Engineer: The target is a PbsX family transcriptional regulator from Cupriavidus: MGFASALPMTLRENFGGALRTVRRFRKAPQEALDVVSSRTYVSSLERGLKSPTLDKIDSLAEALNVHPLTLVALTYLRSRTRSEQRAILEKVRSQLEELSKFEKKQRTEP

The starting design is an antibody Fv: VH: QVQLQESGPGLVKPSQTLSLTCSFSGFSLSLSGPAAGWIRQPSGKGLEWLAHIGRYFVKFYNPSLKSRLTISKDTSKNQVSLKITSVTAADTAVYFCAHFNHSFLAYDYWGQGTLVTVSS VL: DIQMTQSTSSLSASVGDRVTITCRASQSIGRSLNWYQQKPGKAVKLLIYYASNLQSGVPSRFSGSGSGTDYTLTISSLQQEDFATYFCQQSSGFSLTFGQGTKLEIK

A model of the two together, with the target as the first chain:
Amino acid sequence: MGFASALPMTLRENFGGALRTVRRFRKAPQEALDVVSSRTYVSSLERGLKSPTLDKIDSLAEALNVHPLTLVALTYLRSRTRSEQRAILEKVRSQLEELSKFEKKQRTEP
Amino acid sequence: QVQLQESGPGLVKPSQTLSLTCSFSGFSLSLSGPAAGWIRQPSGKGLEWLAHIGRYFVKFYNPSLKSRLTISKDTSKNQVSLKITSVTAADTAVYFCAHFNHSFLAYDYWGQGTLVTVSS
Amino acid sequence: DIQMTQSTSSLSASVGDRVTITCRASQSIGRSLNWYQQKPGKAVKLLIYYASNLQSGVPSRFSGSGSGTDYTLTISSLQQEDFATYFCQQSSGFSLTFGQGTKLEIK
């Protein structure tokens, strides 16, 4: 009989926290996000009640003048120690290098 | 290949509104259209950043000029426009538009510029 | 608002020289610093983005360095075509401000 584990923060909750963190970091102009999202929708994202599309992540990042990968990365990293964050980012960098080589090899194969 | 061309009036009288248009070509159309900025250069002087509009219509303005500036984008025409109200001789400059590369966070391609002279 | 300062407005050099142009930000901008080249009669050209990355088609004699508030553009062996005005620009804040420029002239 399995033991039920404590539920971790959801991915939506981690995104909400990441979004709030970047907004505070930027001290964004009063209505910076209104052009891309309603205040109700932004509140729902920060509370972890909604999952943003890739296009929404992109537009929010534009309004906050950060790369969209910063929002995504912070979503996955914010619960980690500094050393764990470095390890995860190095793994991502290494995997992207491998994928780039794989794609180049595919273009040149007969 | 991204190409940009500015279009403007050449001569504008003081107190009038200066209107500029930047036409983009040579890139894949997107639902959001181009990201771009406007930069000006008075004769013998440096570059002054004026305004920026992103792919999602997010706008940034030079705060010293913000009350006089309006940037807009027409995605169906692949055009970005700038208006400057209440012009004076200090607004005489070459006006550049430039494409903003979101991956680099830089203006990666620039138009050749268009001279605007404010004179009575 | 983030001010960008290029303390040298004009710099004279000879072909073959190693040239360094500096730029300072009024507050930390991390690595959000770009370099542009302007020649009379030509479009402004992006050289370096994110402090040190070369734009496609830019010769390898150009390099950028710096983080925080102090940045440099280096030309390792100056060529005739490198005589131009060089501008730094920050992209960290909501104003995308330029330095005042450094004109590189033939000696």

How does it sit?

Analyst: The structures and binding effects are computed rather than measured, so they may be mistaken. HC and LC mark the binder's heavy and light chains, and numbering runs sequentially along each chain.

CDR-H2 lies against a target helix. HC R55 forms a salt bridge with target D58, while HC Y56 hydrogen-bonds to D58 and rests against D58, S59 and E62. Both make backbone hydrogen bonds with E62. HC V58 touches target V35, E62 and A63, HC F60 meets N65 in the following target loop, and HC H102 touches target P68. In CDR-L3, LC S91, S92 and G93 make backbone hydrogen bonds with target N65, and LC F94 lies against target R26, L64 and N65.

Engineer: What does the swap HC V58Y do?

Analyst: It gives a much poorer predicted binder than the start, which remains the baseline. Valine fits against target V35, E62 and A63, whereas the tyrosine variant cannot be placed reliably. The large ring may simply lack room there.

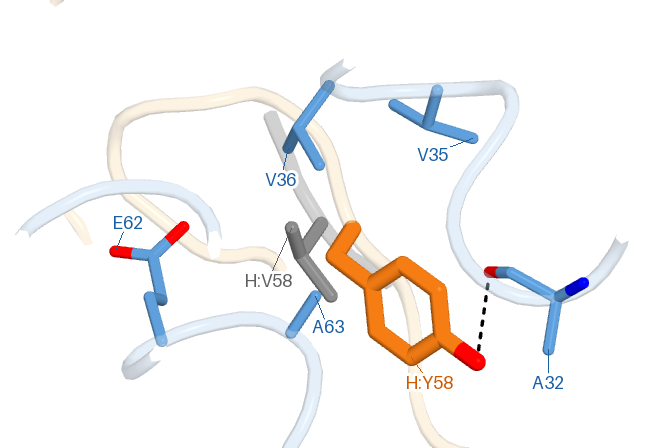
HC V58Y near target V35, E62 and A63, with the old side chain gray, the new one orange and target residues blue. Each close-up shows one of several predicted models, with close polar atoms joined by dashes; the text counts only contacts that most of the models share.

Engineer: And HC Y56D, in the same loop?

Analyst: It scores far below the baseline. Tyrosine supplies a hydrogen bond to target D58 and a broad surface against the helix. With aspartate there is no dependable pose, but a short, negative side chain would plausibly lose that packing and be repelled by target D58 and E62.

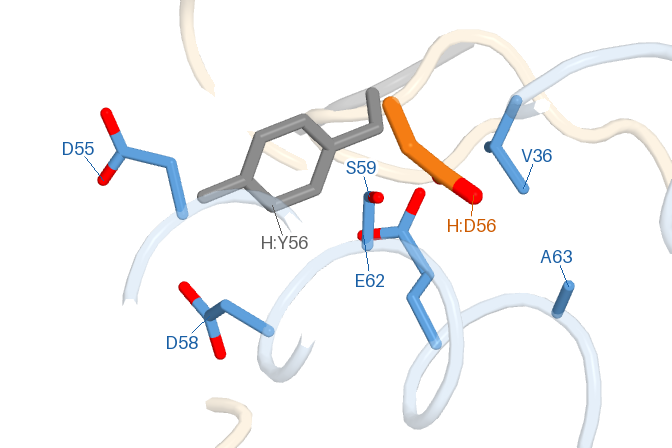
HC Y56D, overlaid on the earlier design's pose, with target D55, D58, S59 and E62.

Engineer: How does HC F60R fare?

Analyst: It is a better predicted binder and becomes the baseline. Phenylalanine only leans on target N65. Arginine keeps that contact and adds a hydrogen bond, which probably makes it a more suitable partner for the polar asparagine.

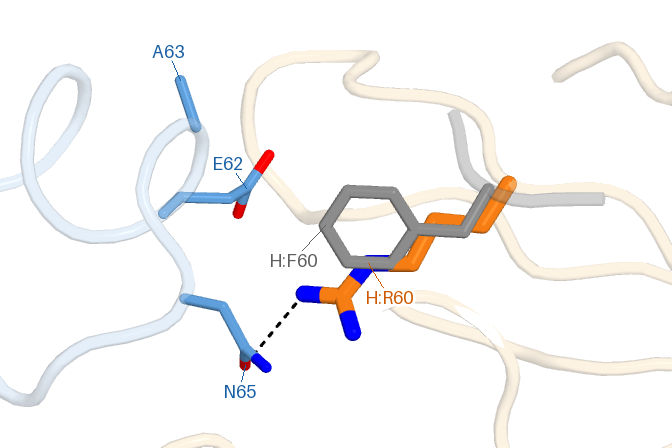
HC F60R with target E62, A63 and N65.

Engineer: With that arginine in place, what about HC Y56N?

Analyst: This is expected to be a weaker binder. Asparagine still hydrogen-bonds to target D58 and touches S59, but loses the packing against D58 and E62 and the backbone bond with E62. Backbone bonds from HC V58 to target E62, LC S91 to target N65 and LC S92 to target R26 also disappear. HC R55 gains a salt bridge with target E62, apparently too little to compensate.

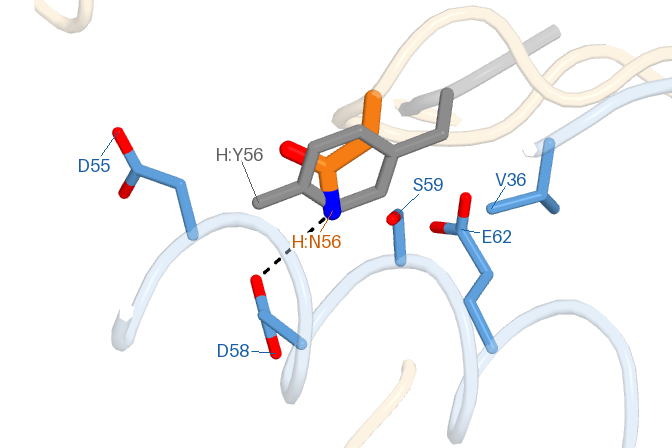
HC Y56N with target D58, S59 and E62.

Engineer: What happens with HC R60H?

Analyst: It scores below the baseline. Arginine's hydrogen bond and packing with target N65 give way to no lasting contact, perhaps because histidine has less reach. HC V58 also loses its backbone bond with target E62, although HC R55 gains a salt bridge to that glutamate.

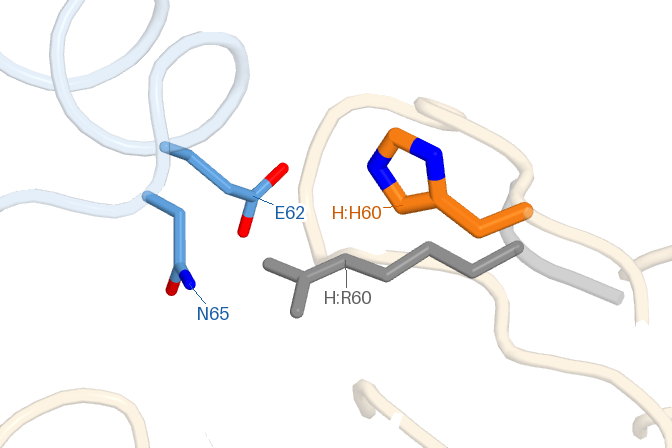
HC R60H with target E62 and N65.

Engineer: And HC R60T?

Analyst: That variant is expected to be a much weaker binder. Its placement is too uncertain to read contacts from. Short, branched threonine seems unlikely to reproduce arginine's bond to target N65.

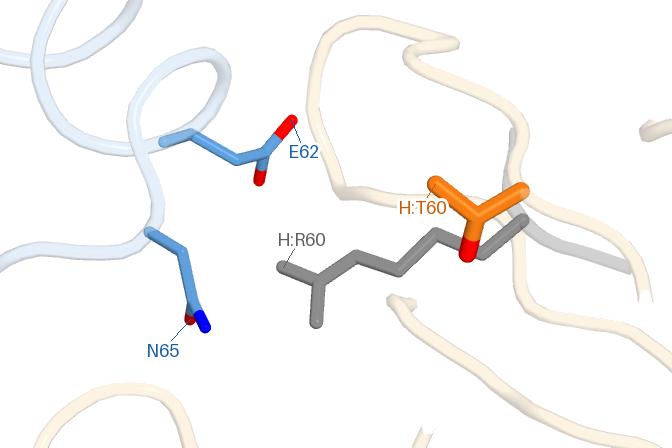
HC R60T with target E62 and N65.

Engineer: What does HC L105F do in CDR-H3?

Analyst: It scores above the baseline and is carried forward alongside HC R60. Leucine has no consistent contact with the target, while phenylalanine settles against the target loop at N65, V66 and H67. The broad ring's added packing appears to outweigh the loss of the backbone bond between LC S91 and target N65.

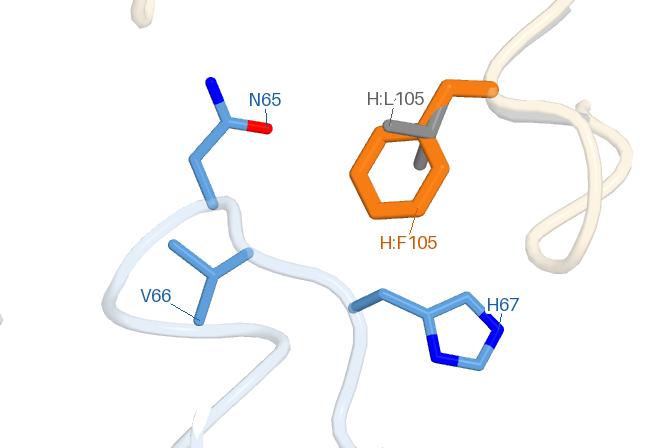
HC L105F with target N65, V66 and H67.

Engineer: How does HC Y56N fare on this baseline?

Analyst: Again it is a poorer predicted binder. This time asparagine keeps both the hydrogen bond to target D58 and the backbone bond with E62, and LC S91 regains its bond with target N65. The packing against D58 and E62 is still missing, which suggests that tyrosine's ring matters beyond its hydrogen bonding.

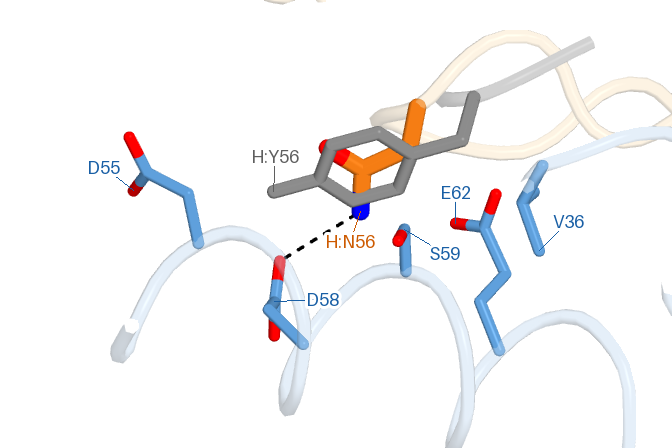
HC Y56N with target D58, S59 and E62.

Engineer: What comes of HC R60Q?

Analyst: It scores far below the baseline. In that baseline, arginine hydrogen-bonds to the backbone of target E62 as well as bonding to and resting against N65. Glutamine holds none of these contacts, though LC S91 recovers its backbone bond with target N65. Being polar is apparently not enough here.

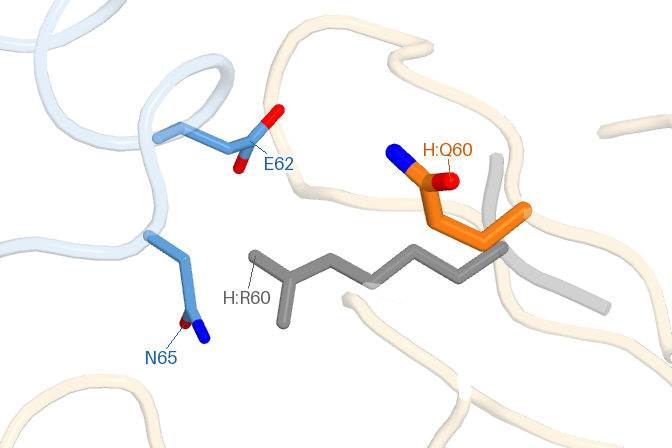
HC R60Q with target E62 and N65.

Engineer: What about HC F57L, also in CDR-H2?

Analyst: It is expected to be a weaker binder. Phenylalanine only grazes target V35 and E62, and leucine grazes just V35. Around target E62, however, HC Y56 and V58 lose their backbone bonds, HC R55 gains packing and a salt bridge, and HC H102 gains a hydrogen bond. The ring may help position its neighbours.

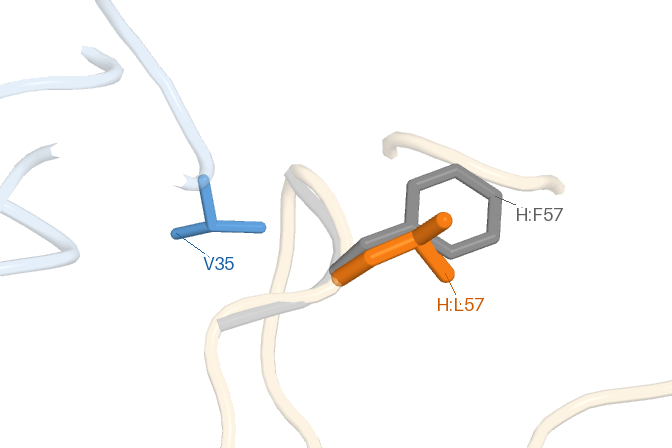
HC F57L with target V35.

Engineer: How does the trial of HC R60N go?

Analyst: It yields a poorer predicted binder. Asparagine gives up arginine's contacts with target E62 and N65 and finds no stable replacement. The longer glutamine fares worse still, so length alone cannot explain the size of these penalties.

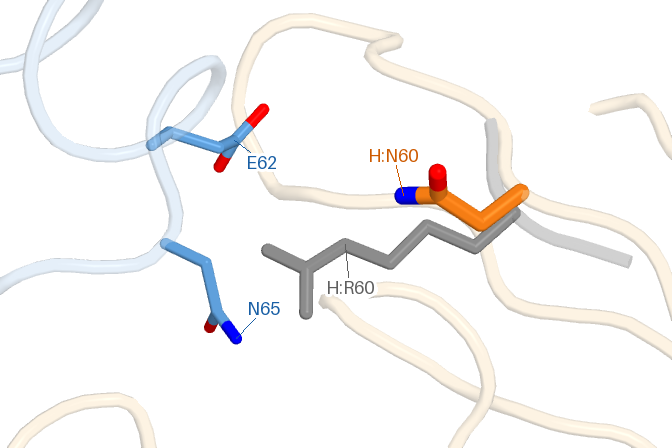
HC R60N with target E62 and N65.

Engineer: And the swap HC R55Y?

Analyst: It scores below the baseline. The backbone bond with target E62 survives, but neutral tyrosine cannot form arginine's salt bridge with D58. That points to a benefit from positive charge beside this acidic helix.

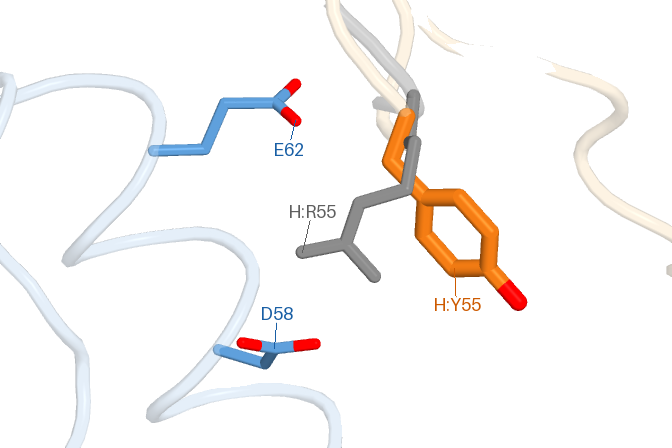
HC R55Y with target D58 and E62.

Engineer: What does HC F57R do?

Analyst: It makes a poorer predicted binder. Arginine brushes target V35, loses phenylalanine's faint contact with E62 and forms no salt bridge, while LC S91 regains its backbone bond with target N65. The added charge seems to find no partner from this position.

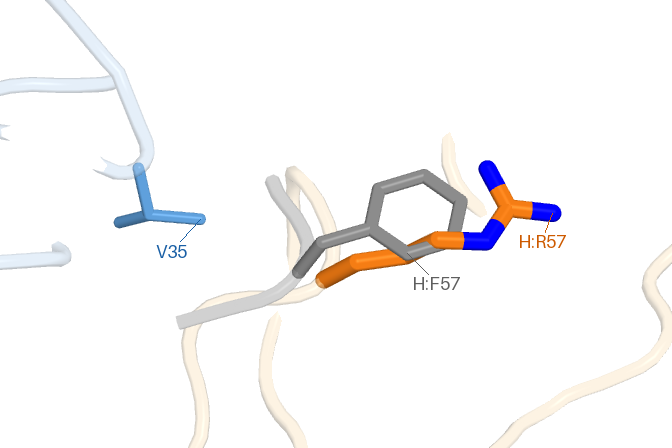
HC F57R with target V35.

Engineer: And HC F57G?

Analyst: This too is expected to be a weaker binder. The marginal contacts with target V35 and E62 persist, so contacts do not explain the result. Glycine might leave the loop more flexible or less supported than phenylalanine does.

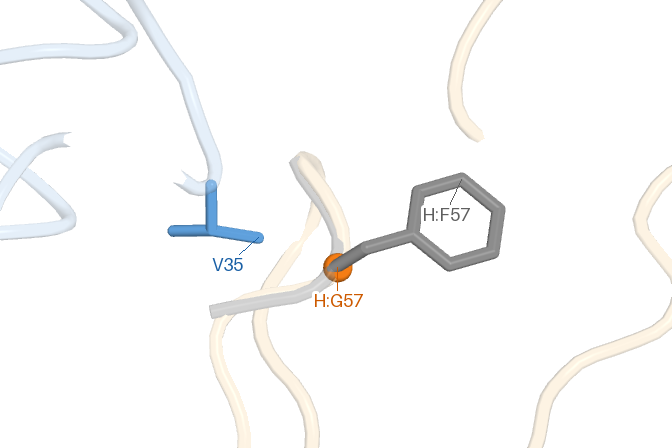
HC F57G with target V35.

Engineer: What happens with HC S103N in CDR-H3?

Analyst: It is expected to be a stronger binder and becomes the baseline. Serine scarcely reaches target H67, whereas asparagine hydrogen-bonds to it. The slightly longer side chain probably brings its amide within range of the histidine ring.

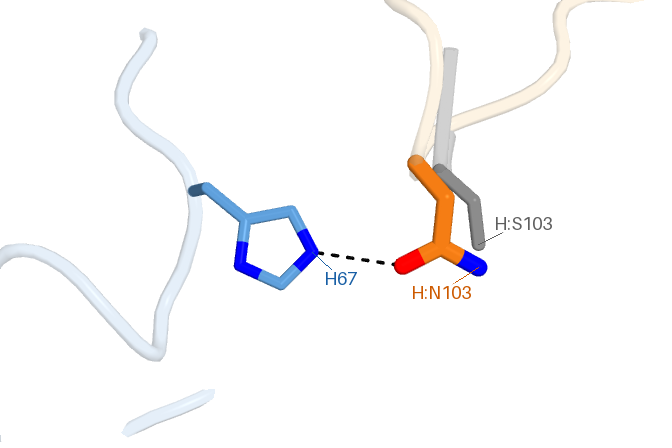
HC S103N with target H67.

Engineer: Which design is best overall?

Analyst: The one combining HC F60R, L105F and S103N. It scores far above the start, and its interface is predicted with moderate confidence. Its sequence is: VH: QVQLQESGPGLVKPSQTLSLTCSFSGFSLSLSGPAAGWIRQPSGKGLEWLAHIGRYFVKRYNPSLKSRLTISKDTSKNQVSLKITSVTAADTAVYFCAHFNHNFFAYDYWGQGTLVTVSS VL: DIQMTQSTSSLSASVGDRVTITCRASQSIGRSLNWYQQKPGKAVKLLIYYASNLQSGVPSRFSGSGSGTDYTLTISSLQQEDFATYFCQQSSGFSLTFGQGTKLEIK

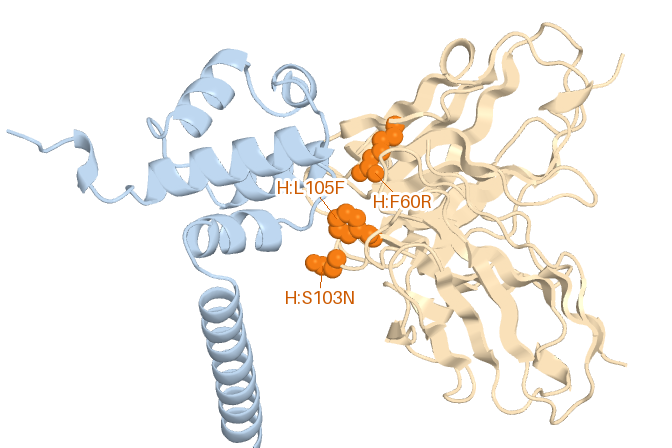
The whole final complex, with the target pale blue, the binder pale orange and the side chains from HC F60R, S103N and L105F as orange spheres.

Engineer: So what does this target want from a binder?

Analyst: Along the target's acidic helix, the predictions favor a positive charge at HC 55 for D58, an aromatic ring that can hydrogen-bond at HC 56, and compact valine at HC 58 against E62 and A63. They also prefer phenylalanine at HC 57, despite its slight contact.

At the adjoining target loop, they favor arginine at HC 60 bonding to N65, an amide at HC 103 bonding to H67, and an aromatic ring at HC 105 across N65, V66 and H67. Backbone bonds from LC S92 and G93 and packing from LC F94 complete the modelled interface around target N65 and R26, though no trial varies those positions.

The predictions argue against a bulky ring at HC 58, a short polar or acidic residue at HC 56, removing the charge at HC 55, and shorter polar substitutes for arginine at HC 60.